Student: The target is a ribonuclease P protein component from Lentisphaerota, possibly just one domain: MEHFAGSHNVSTGLDGRILKQTLTEHDKLKLKSDFMLVREKGKKQTSPFAVLLYLVPDGNQSLDSVKCGIICSRRFDRRAVRRNRARRLLWESFRLMKQRIMPCQMIFIPRREILNARMQDVAVQMEMMFFRAKILMHSQK

The starting nanobody, numbered sequentially, is: QVQLVETGGGLVQPGGSLRLSCTASGFKMTSYYTTWYRQAPGKQRELVAVIKKSSSNTNYTDSVRGRFTISRDNTKNMVYLQMNSLKPEDTAVYYCNVNNGKSWGQGTQVTVSS

The predicted pose of the binder on its target:
Amino acid sequence: MEHFAGSHNVSTGLDGRILKQTLTEHDKLKLKSDFMLVREKGKKQTSPFAVLLYLVPDGNQSLDSVKCGIICSRRFDRRAVRRNRARRLLWESFRLMKQRIMPCQMIFIPRREILNARMQDVAVQMEMMFFRAKILMHSQK
Amino acid sequence: QVQLVETGGGLVQPGGSLRLSCTASGFKMTSYYTTWYRQAPGKQRELVAVIKKSSSNTNYTDSVRGRFTISRDNTKNMVYLQMNSLKPEDTAVYYCNVNNGKSWGQGTQVTVSS
Repeated sequence: MEHFAGSHNVSTGLDGRILKQTLTEHDKLKLKSDFMLVREKGKKQTSPFAVLLYLVPDGNQSLDSVKCGIICSRRFDRRAVRRNRARRLLWESFRLMKQRIMPCQMIFIPRREILNARMQDVAVQMEMMFFRAKILMHSQK
Repeated sequence: QVQLVETGGGLVQPGGSLRLSCTASGFKMTSYYTTWYRQAPGKQRELVAVIKKSSSNTNYTDSVRGRFTISRDNTKNMVYLQMNSLKPEDTAVYYCNVNNGKSWGQGTQVTVSS
């Protein structure tokens, strides 16, 4: 049941490309001031599983790539196992798409419904939010 | 020392075209995103276009989508902004930026006026 899809990030020894898409500290929004800025000035997209807040750079931020944070407090769920599942679903979906996103700052706030979702469903909705936000990078001929 | 030089600005009539160039010395521009920003008098600086390493992936602000094209010349270590169908609203100083915003040039003035 577990190895249903194959290309999991846990089993990266079989596909070296997955190792290059590993999340690093460089991918993470870390400073409290950055979280506050995105919350105050960012735009919003919604989905059944999460809210996306995002801020397109104006050159005042030191950004060389997309930076992503998650707000998942006890208000979401008191049990740490449930909060960690929500975080994992969001981080795994983001990891697979981060190479396609323009430099910006973003925050995901999970909604309770994410606890009953599969990673594929979360990824589809996340991509739709990025598309509506117009922050996806596109091939150009 | 990294230096960025923007060139190609000038005065042009509405509907005209200009091609801006961004050159980095002392550093190859293939490592990161290159972003064009612009700043009109009395306005906040805004993102215009971005190109990812490998030169195939881009994005644009809505006001220029379909009129401006960002591109990269790997052989010359240059990034371009081709600006077509120019409007008075495009009047601004244009800046290119690399390395997470730490390197800025003086910019190049684009003025669209009859």

Where do they meet?

Tutor: Mostly on target loops, within Val56 to Asp64, Ile101 to Pro103 and Lys134 to Gln140, plus the helical Gln99. The binder uses all three CDRs and some framework. Every structure and outcome here is a computational estimate, and none has been measured. Each mutant is built on and compared with the template, the best design so far.

Student: What does T58H/N100R do?

Tutor: It is predicted to be damaging. In CDR2, His58 keeps threonine's backbone pairing with target His138 but loses its hydrogen bond to target Gln140. In CDR3, Asn100 lay against target Ser62, Leu63 and Asp64, whereas Arg100 finds no lasting partner.

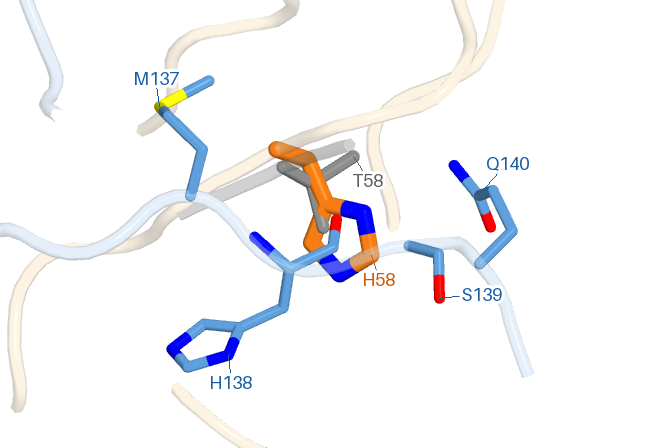
T58H beside target His138 and Gln140, with the old side chain gray, the new one orange and target residues blue. In every panel, a dashed line is a polar contact in that particular model; some don't hold up in repeat predictions, and the text doesn't count them.

Student: And Y33N/N100I?

Tutor: This is also predicted to be damaging. In CDR1, Tyr33 covered target Pro103 and Met137 and hydrogen-bonded to the target's Ile101 backbone; Asn33 bonds to target Asp64 instead. Ile100 loses asparagine's contacts, and binder Lys52 loses its bonds to target Gln99.

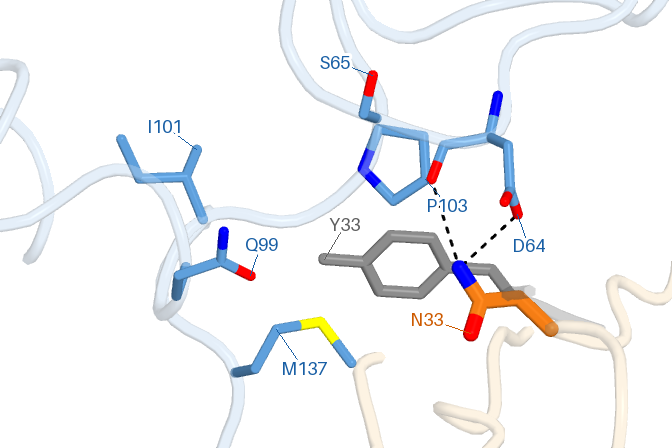
Y33N among target Asp64, Ile101, Pro103 and Met137.

Student: What about Y33L/K52R/S56D/T58A?

Tutor: That is predicted to be severely damaging. The original residues held target Pro103, Gln99, His138 and Gln140, but the mutant has no reliable modelled position, so the cause is unclear.

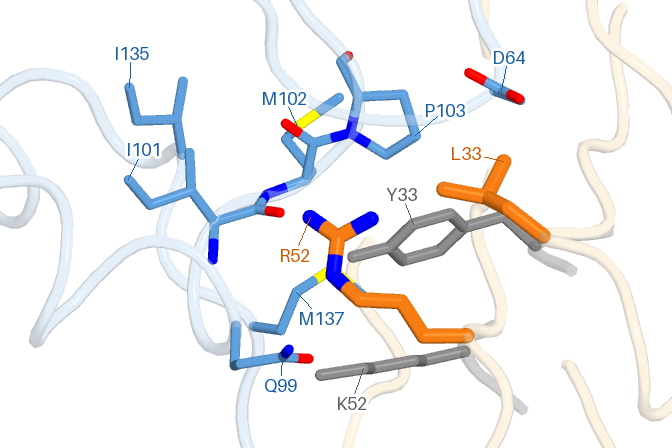
Y33L/K52R laid onto the template's pose, near target Gln99, Pro103 and Met137.

Student: Y33P/K52G?

Tutor: Heavy damage is predicted, with no trustworthy complex. Proline and glycine cannot supply the side-chain hydrogen bonds that Tyr33 and Lys52 made to target Ile101 and Gln99, which may contribute.

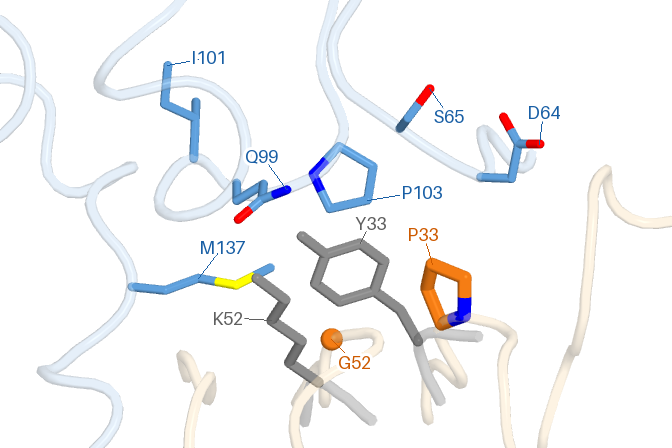
Y33P/K52G near target Gln99, Ile101 and Pro103.

Student: How does Y33R/V50R fare?

Tutor: It is predicted to be very damaging, and its placement is uncertain. Tyr33 and CDR2's Val50 rested on target Met102, Pro103 and Met137, a nonpolar patch that probably suits two long, charged side chains poorly.

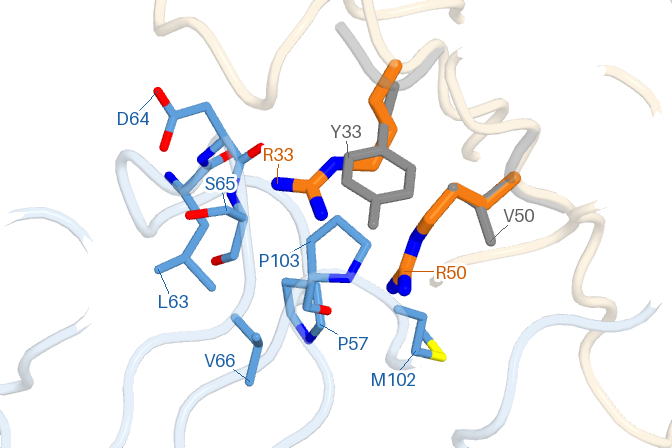
Y33R/V50R laid onto the template's pose, near target Met102 and Pro103.

Student: And N57V/N59V, in CDR2?

Tutor: The pair is predicted to be strongly damaging, leaving no credible pose. Asn57 hydrogen-bonded to target Ser139, and Asn59 to the backbone of target Lys134 and Leu136. Valine's side chain can do neither, though which loss matters is unresolved.

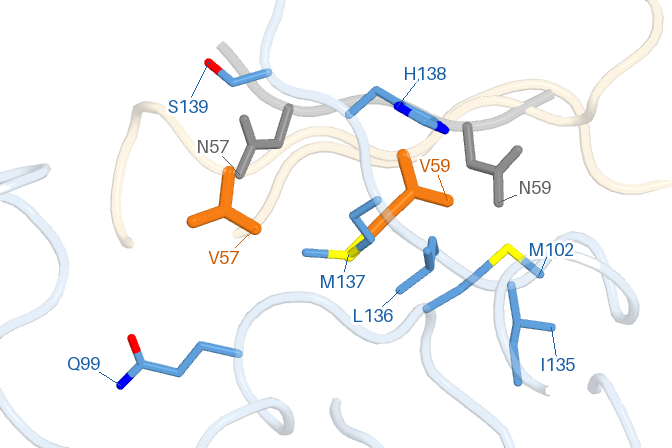
N57V/N59V along target Ile135 to Ser139.

Student: What happens with T58K/N100L?

Tutor: It is predicted to be badly damaging. Larger residues replace Thr58, which bonded to target Gln140, and Asn100, which lay by target Asp64. Without a dependable structure, crowding is only a guess.

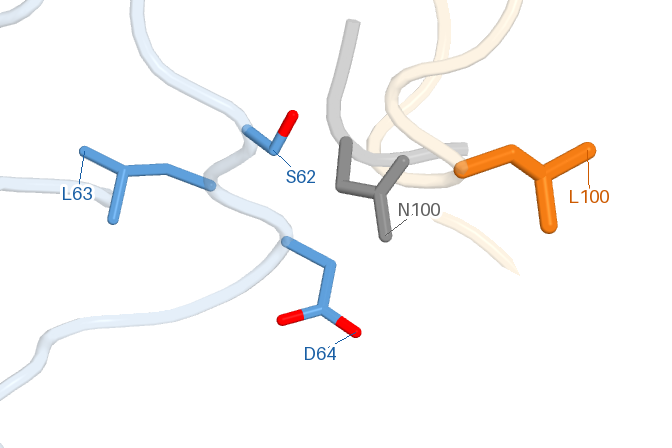
N100L laid onto the template's pose, beside target Ser62, Leu63 and Asp64.

Student: Y33L/N57I?

Tutor: These are predicted to be damaging. Leu33 still touches target Pro103 but gives up target Met137 and Ile101. Ile57 keeps asparagine's packing on target Met137 and His138, without the bond to target Ser139.

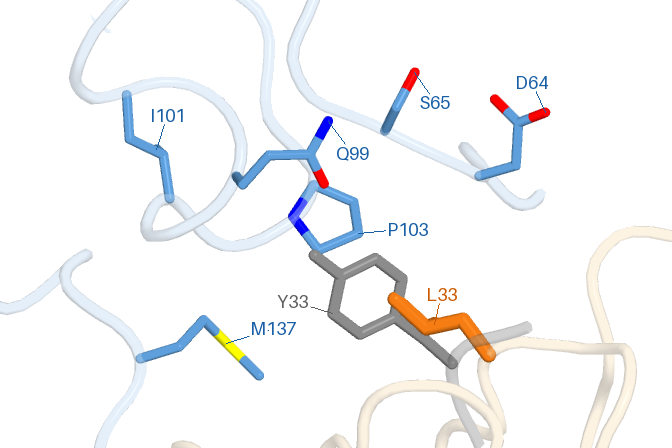
Y33L near target Ile101, Pro103 and Met137.

Student: What about S54G/S56D/N99G?

Tutor: This is predicted to be tolerated, with essentially no change, so the template stays. Binder Ser54 and Asn99 had no steady contacts to lose. Asp56 only grazes target Gln140, suggesting that serine's backbone pairing there is dispensable.

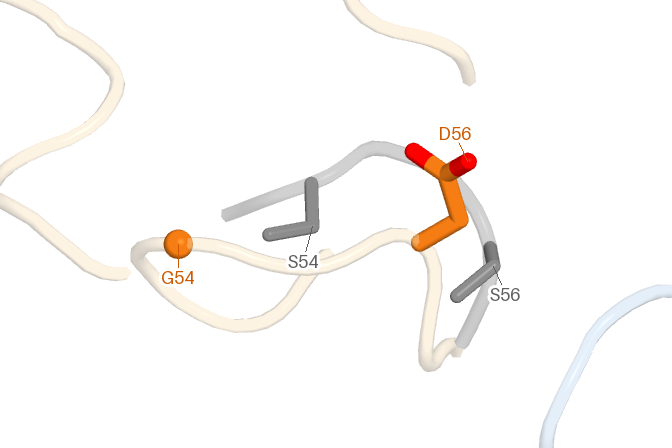
S54G/S56D, with no target residue close enough to draw.

Student: And Y33E/I51Q/T58I/G101L?

Tutor: The set is predicted to be highly damaging, with no convincing docked arrangement. Binder Ile51 and Gly101 contributed little contact. Replacing Tyr33 with a charge beside target Pro103 could be costly, but nothing isolates it.

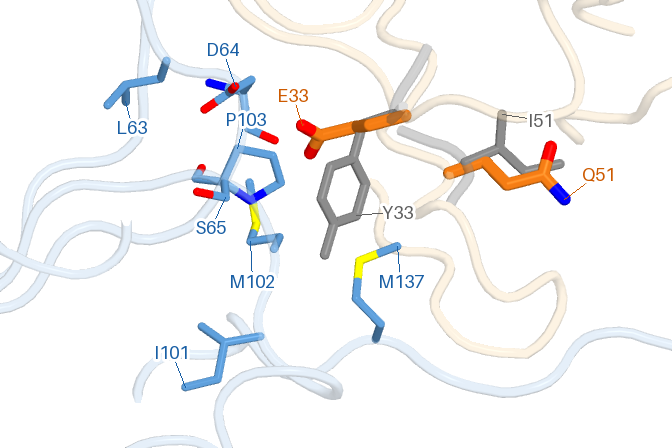
Y33E/I51Q laid onto the template's pose, near target Asp64, Pro103 and Met137.

Student: How about N57L/N99G/G101K?

Tutor: It is predicted to be advantageous and becomes the template. Leu57 trades the hydrogen bond to target Ser139 for packing along target Met137 to Ser139. Gly99 brushes the target's Ser62 loop, and Lys101 adds a backbone hydrogen bond to that serine. These gains may outweigh Tyr33's lost contacts with target Ile101 and Met137, though the credit cannot be divided.

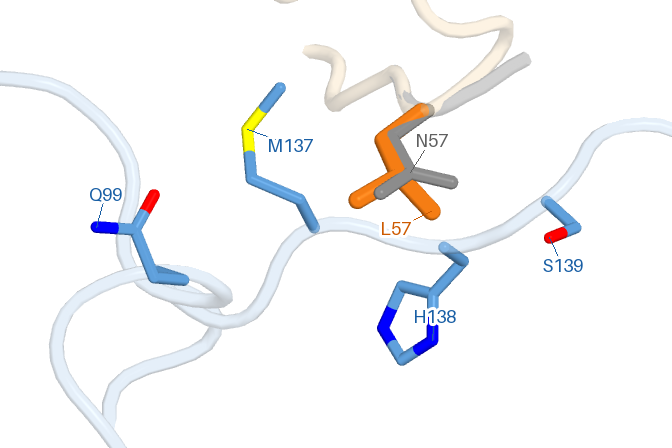
N57L beside target Met137, His138 and Ser139, with the old binder laid onto the new pose.

Student: Y33S/I51F/G99E?

Tutor: That is predicted to be severely damaging. Ser33 gives up target Pro103 for a backbone bond to target Asp64, and Phe51 makes no steady contact. Glu99 brings a negative charge close to that same aspartate, so repulsion is a plausible cause.

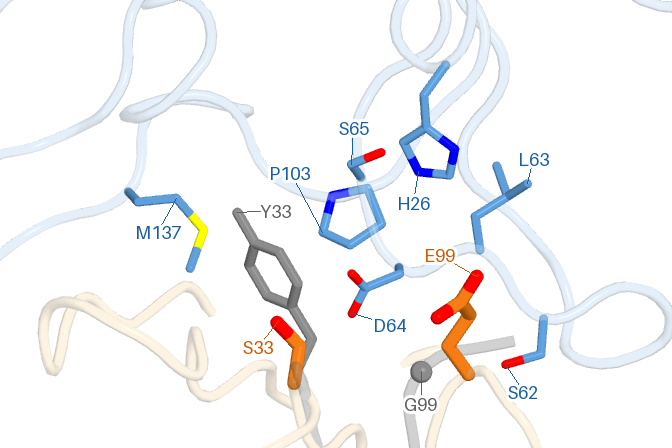
Y33S/G99E near target Leu63, Asp64 and Pro103.

Student: And Y33S/N100S?

Tutor: This pair is predicted to be advantageous and is carried forward. Ser33 swaps tyrosine's packing for hydrogen bonds with target Asp64, while Ser100 touches that loop more lightly than asparagine did. The binder's framework residues Tyr37 and Arg45 gain bonds to the backbone of target Gly59 and Asp58, respectively. Smaller side chains may let the binder settle differently, and Ser33 alone seems unlikely to explain the previous result.

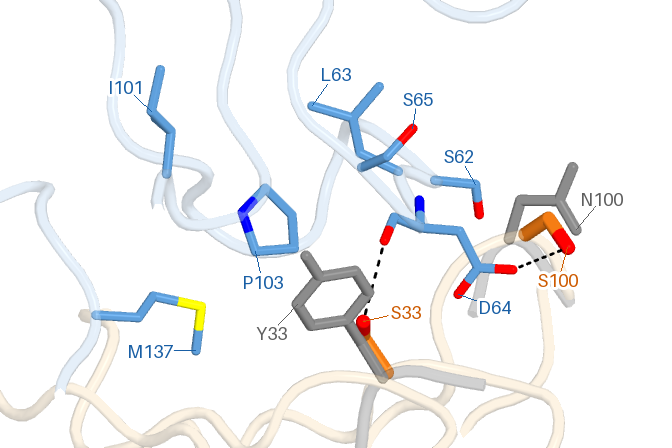
Y33S/N100S near target Ser62, Asp64 and Pro103.

Student: What does S33N/S56N do?

Tutor: Its effect is predicted to be damaging. Asn33 keeps only part of serine's bonding to target Asp64, and Asn56 touches target Leu14, away from the main site. Both newly gained framework bonds disappear.

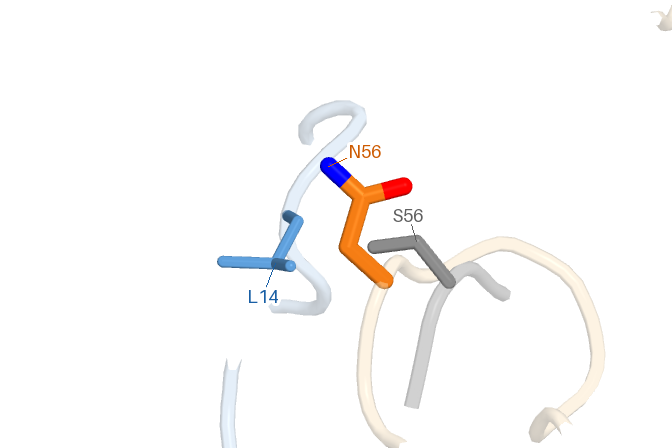
S56N beside target Leu14.

Student: T30Y/S33Y/T34V/T58A?

Tutor: The combination is predicted to be advantageous, making it the template. Tyr33 returns to target Pro103 and Met137. Ala58 keeps the backbone pairing with target His138, so threonine's hydroxyl looks unnecessary. Binder Lys52 regains its bond to target Gln99, and Ser100 now bonds to target Asp64. CDR1's Tyr30 and Val34 make no steady target contact, leaving their contribution unexplained.

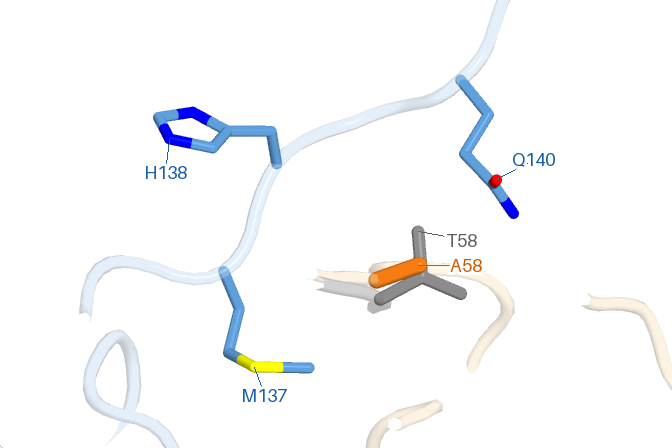
T58A beside target Met137, His138 and Gln140.

Student: What about Y32S/S100F?

Tutor: It is predicted to be very damaging. Binder position 32 only skims target Asp64 either way. Phe100 replaces serine's hydrogen bonds to that aspartate with a nonpolar ring against it, probably a poor exchange. The framework bonds to the target's Asp58 and Gly59 backbone also go.

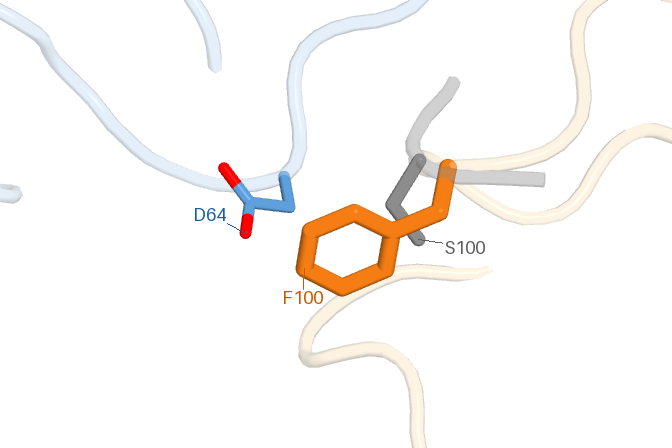
S100F against target Asp64.

Student: And Y33H/K52Q?

Tutor: Here too the change is predicted to be strongly damaging. His33 retains target Pro103 but loses target Met137. Gln52 bonds to the backbone of target Gln99 but, unlike lysine, misses its side chain. Binder Tyr37 and Arg45 lose hydrogen bonds as well.

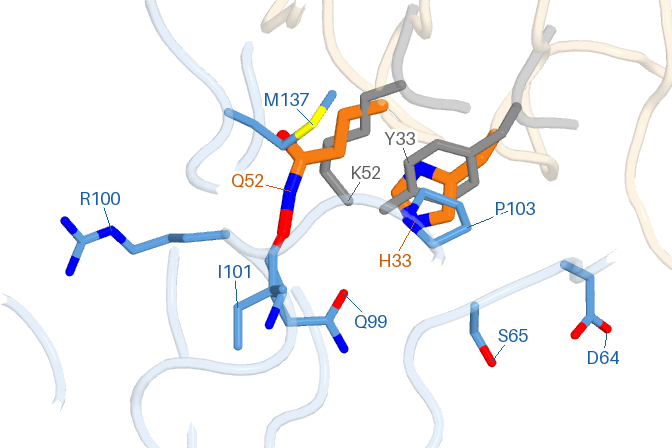
Y33H/K52Q near target Gln99, Pro103 and Met137.

Student: Which design comes out best?

Tutor: The one carrying T30Y/T34V/N57L/T58A/N99G/N100S/G101K relative to the start, with Tyr33 restored. It is predicted to be far better than the starting nanobody, with a confidently modelled interface. Its sequence is: QVQLVETGGGLVQPGGSLRLSCTASGFKMYSYYVTWYRQAPGKQRELVAVIKKSSSLANYTDSVRGRFTISRDNTKNMVYLQMNSLKPEDTAVYYCNVGSKKSWGQGTQVTVSS

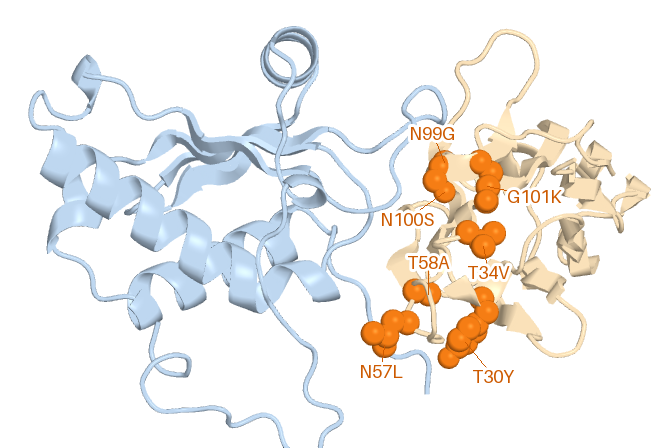
The final complex, with the target pale blue, the binder pale orange and side chains that differ from the start as orange spheres.

Student: So what does this target want from a binder?

Tutor: The predictions favor covering the target's Met102, Pro103 and Met137 with binder Leu47, Val50 and Tyr33, although serine can serve at 33 by bonding to target Asp64. They favor Lys52 reaching target Gln99. Along the target's Lys134 to Gln140 stretch, they favor nonpolar Leu57, a small residue at 58 pairing through its backbone, and Asn59 as a hydrogen-bond partner.

Beside target Asp64, small residues fare best: glycine at binder 99 and polar serine at 100. The binder's framework completes the modelled interface, with Tyr37 and Arg45 bonding to the target's Asp58 to Asn60 loop, Tyr60 to target Gln140, and Asp62 forming a salt bridge with target Lys134.

They disfavor an acid at binder 99, bulk at 58 or 100, charge at 33 or 50, and replacing Lys52 or Asn59. Because mutations always came in groups, each of these preferences is an inference.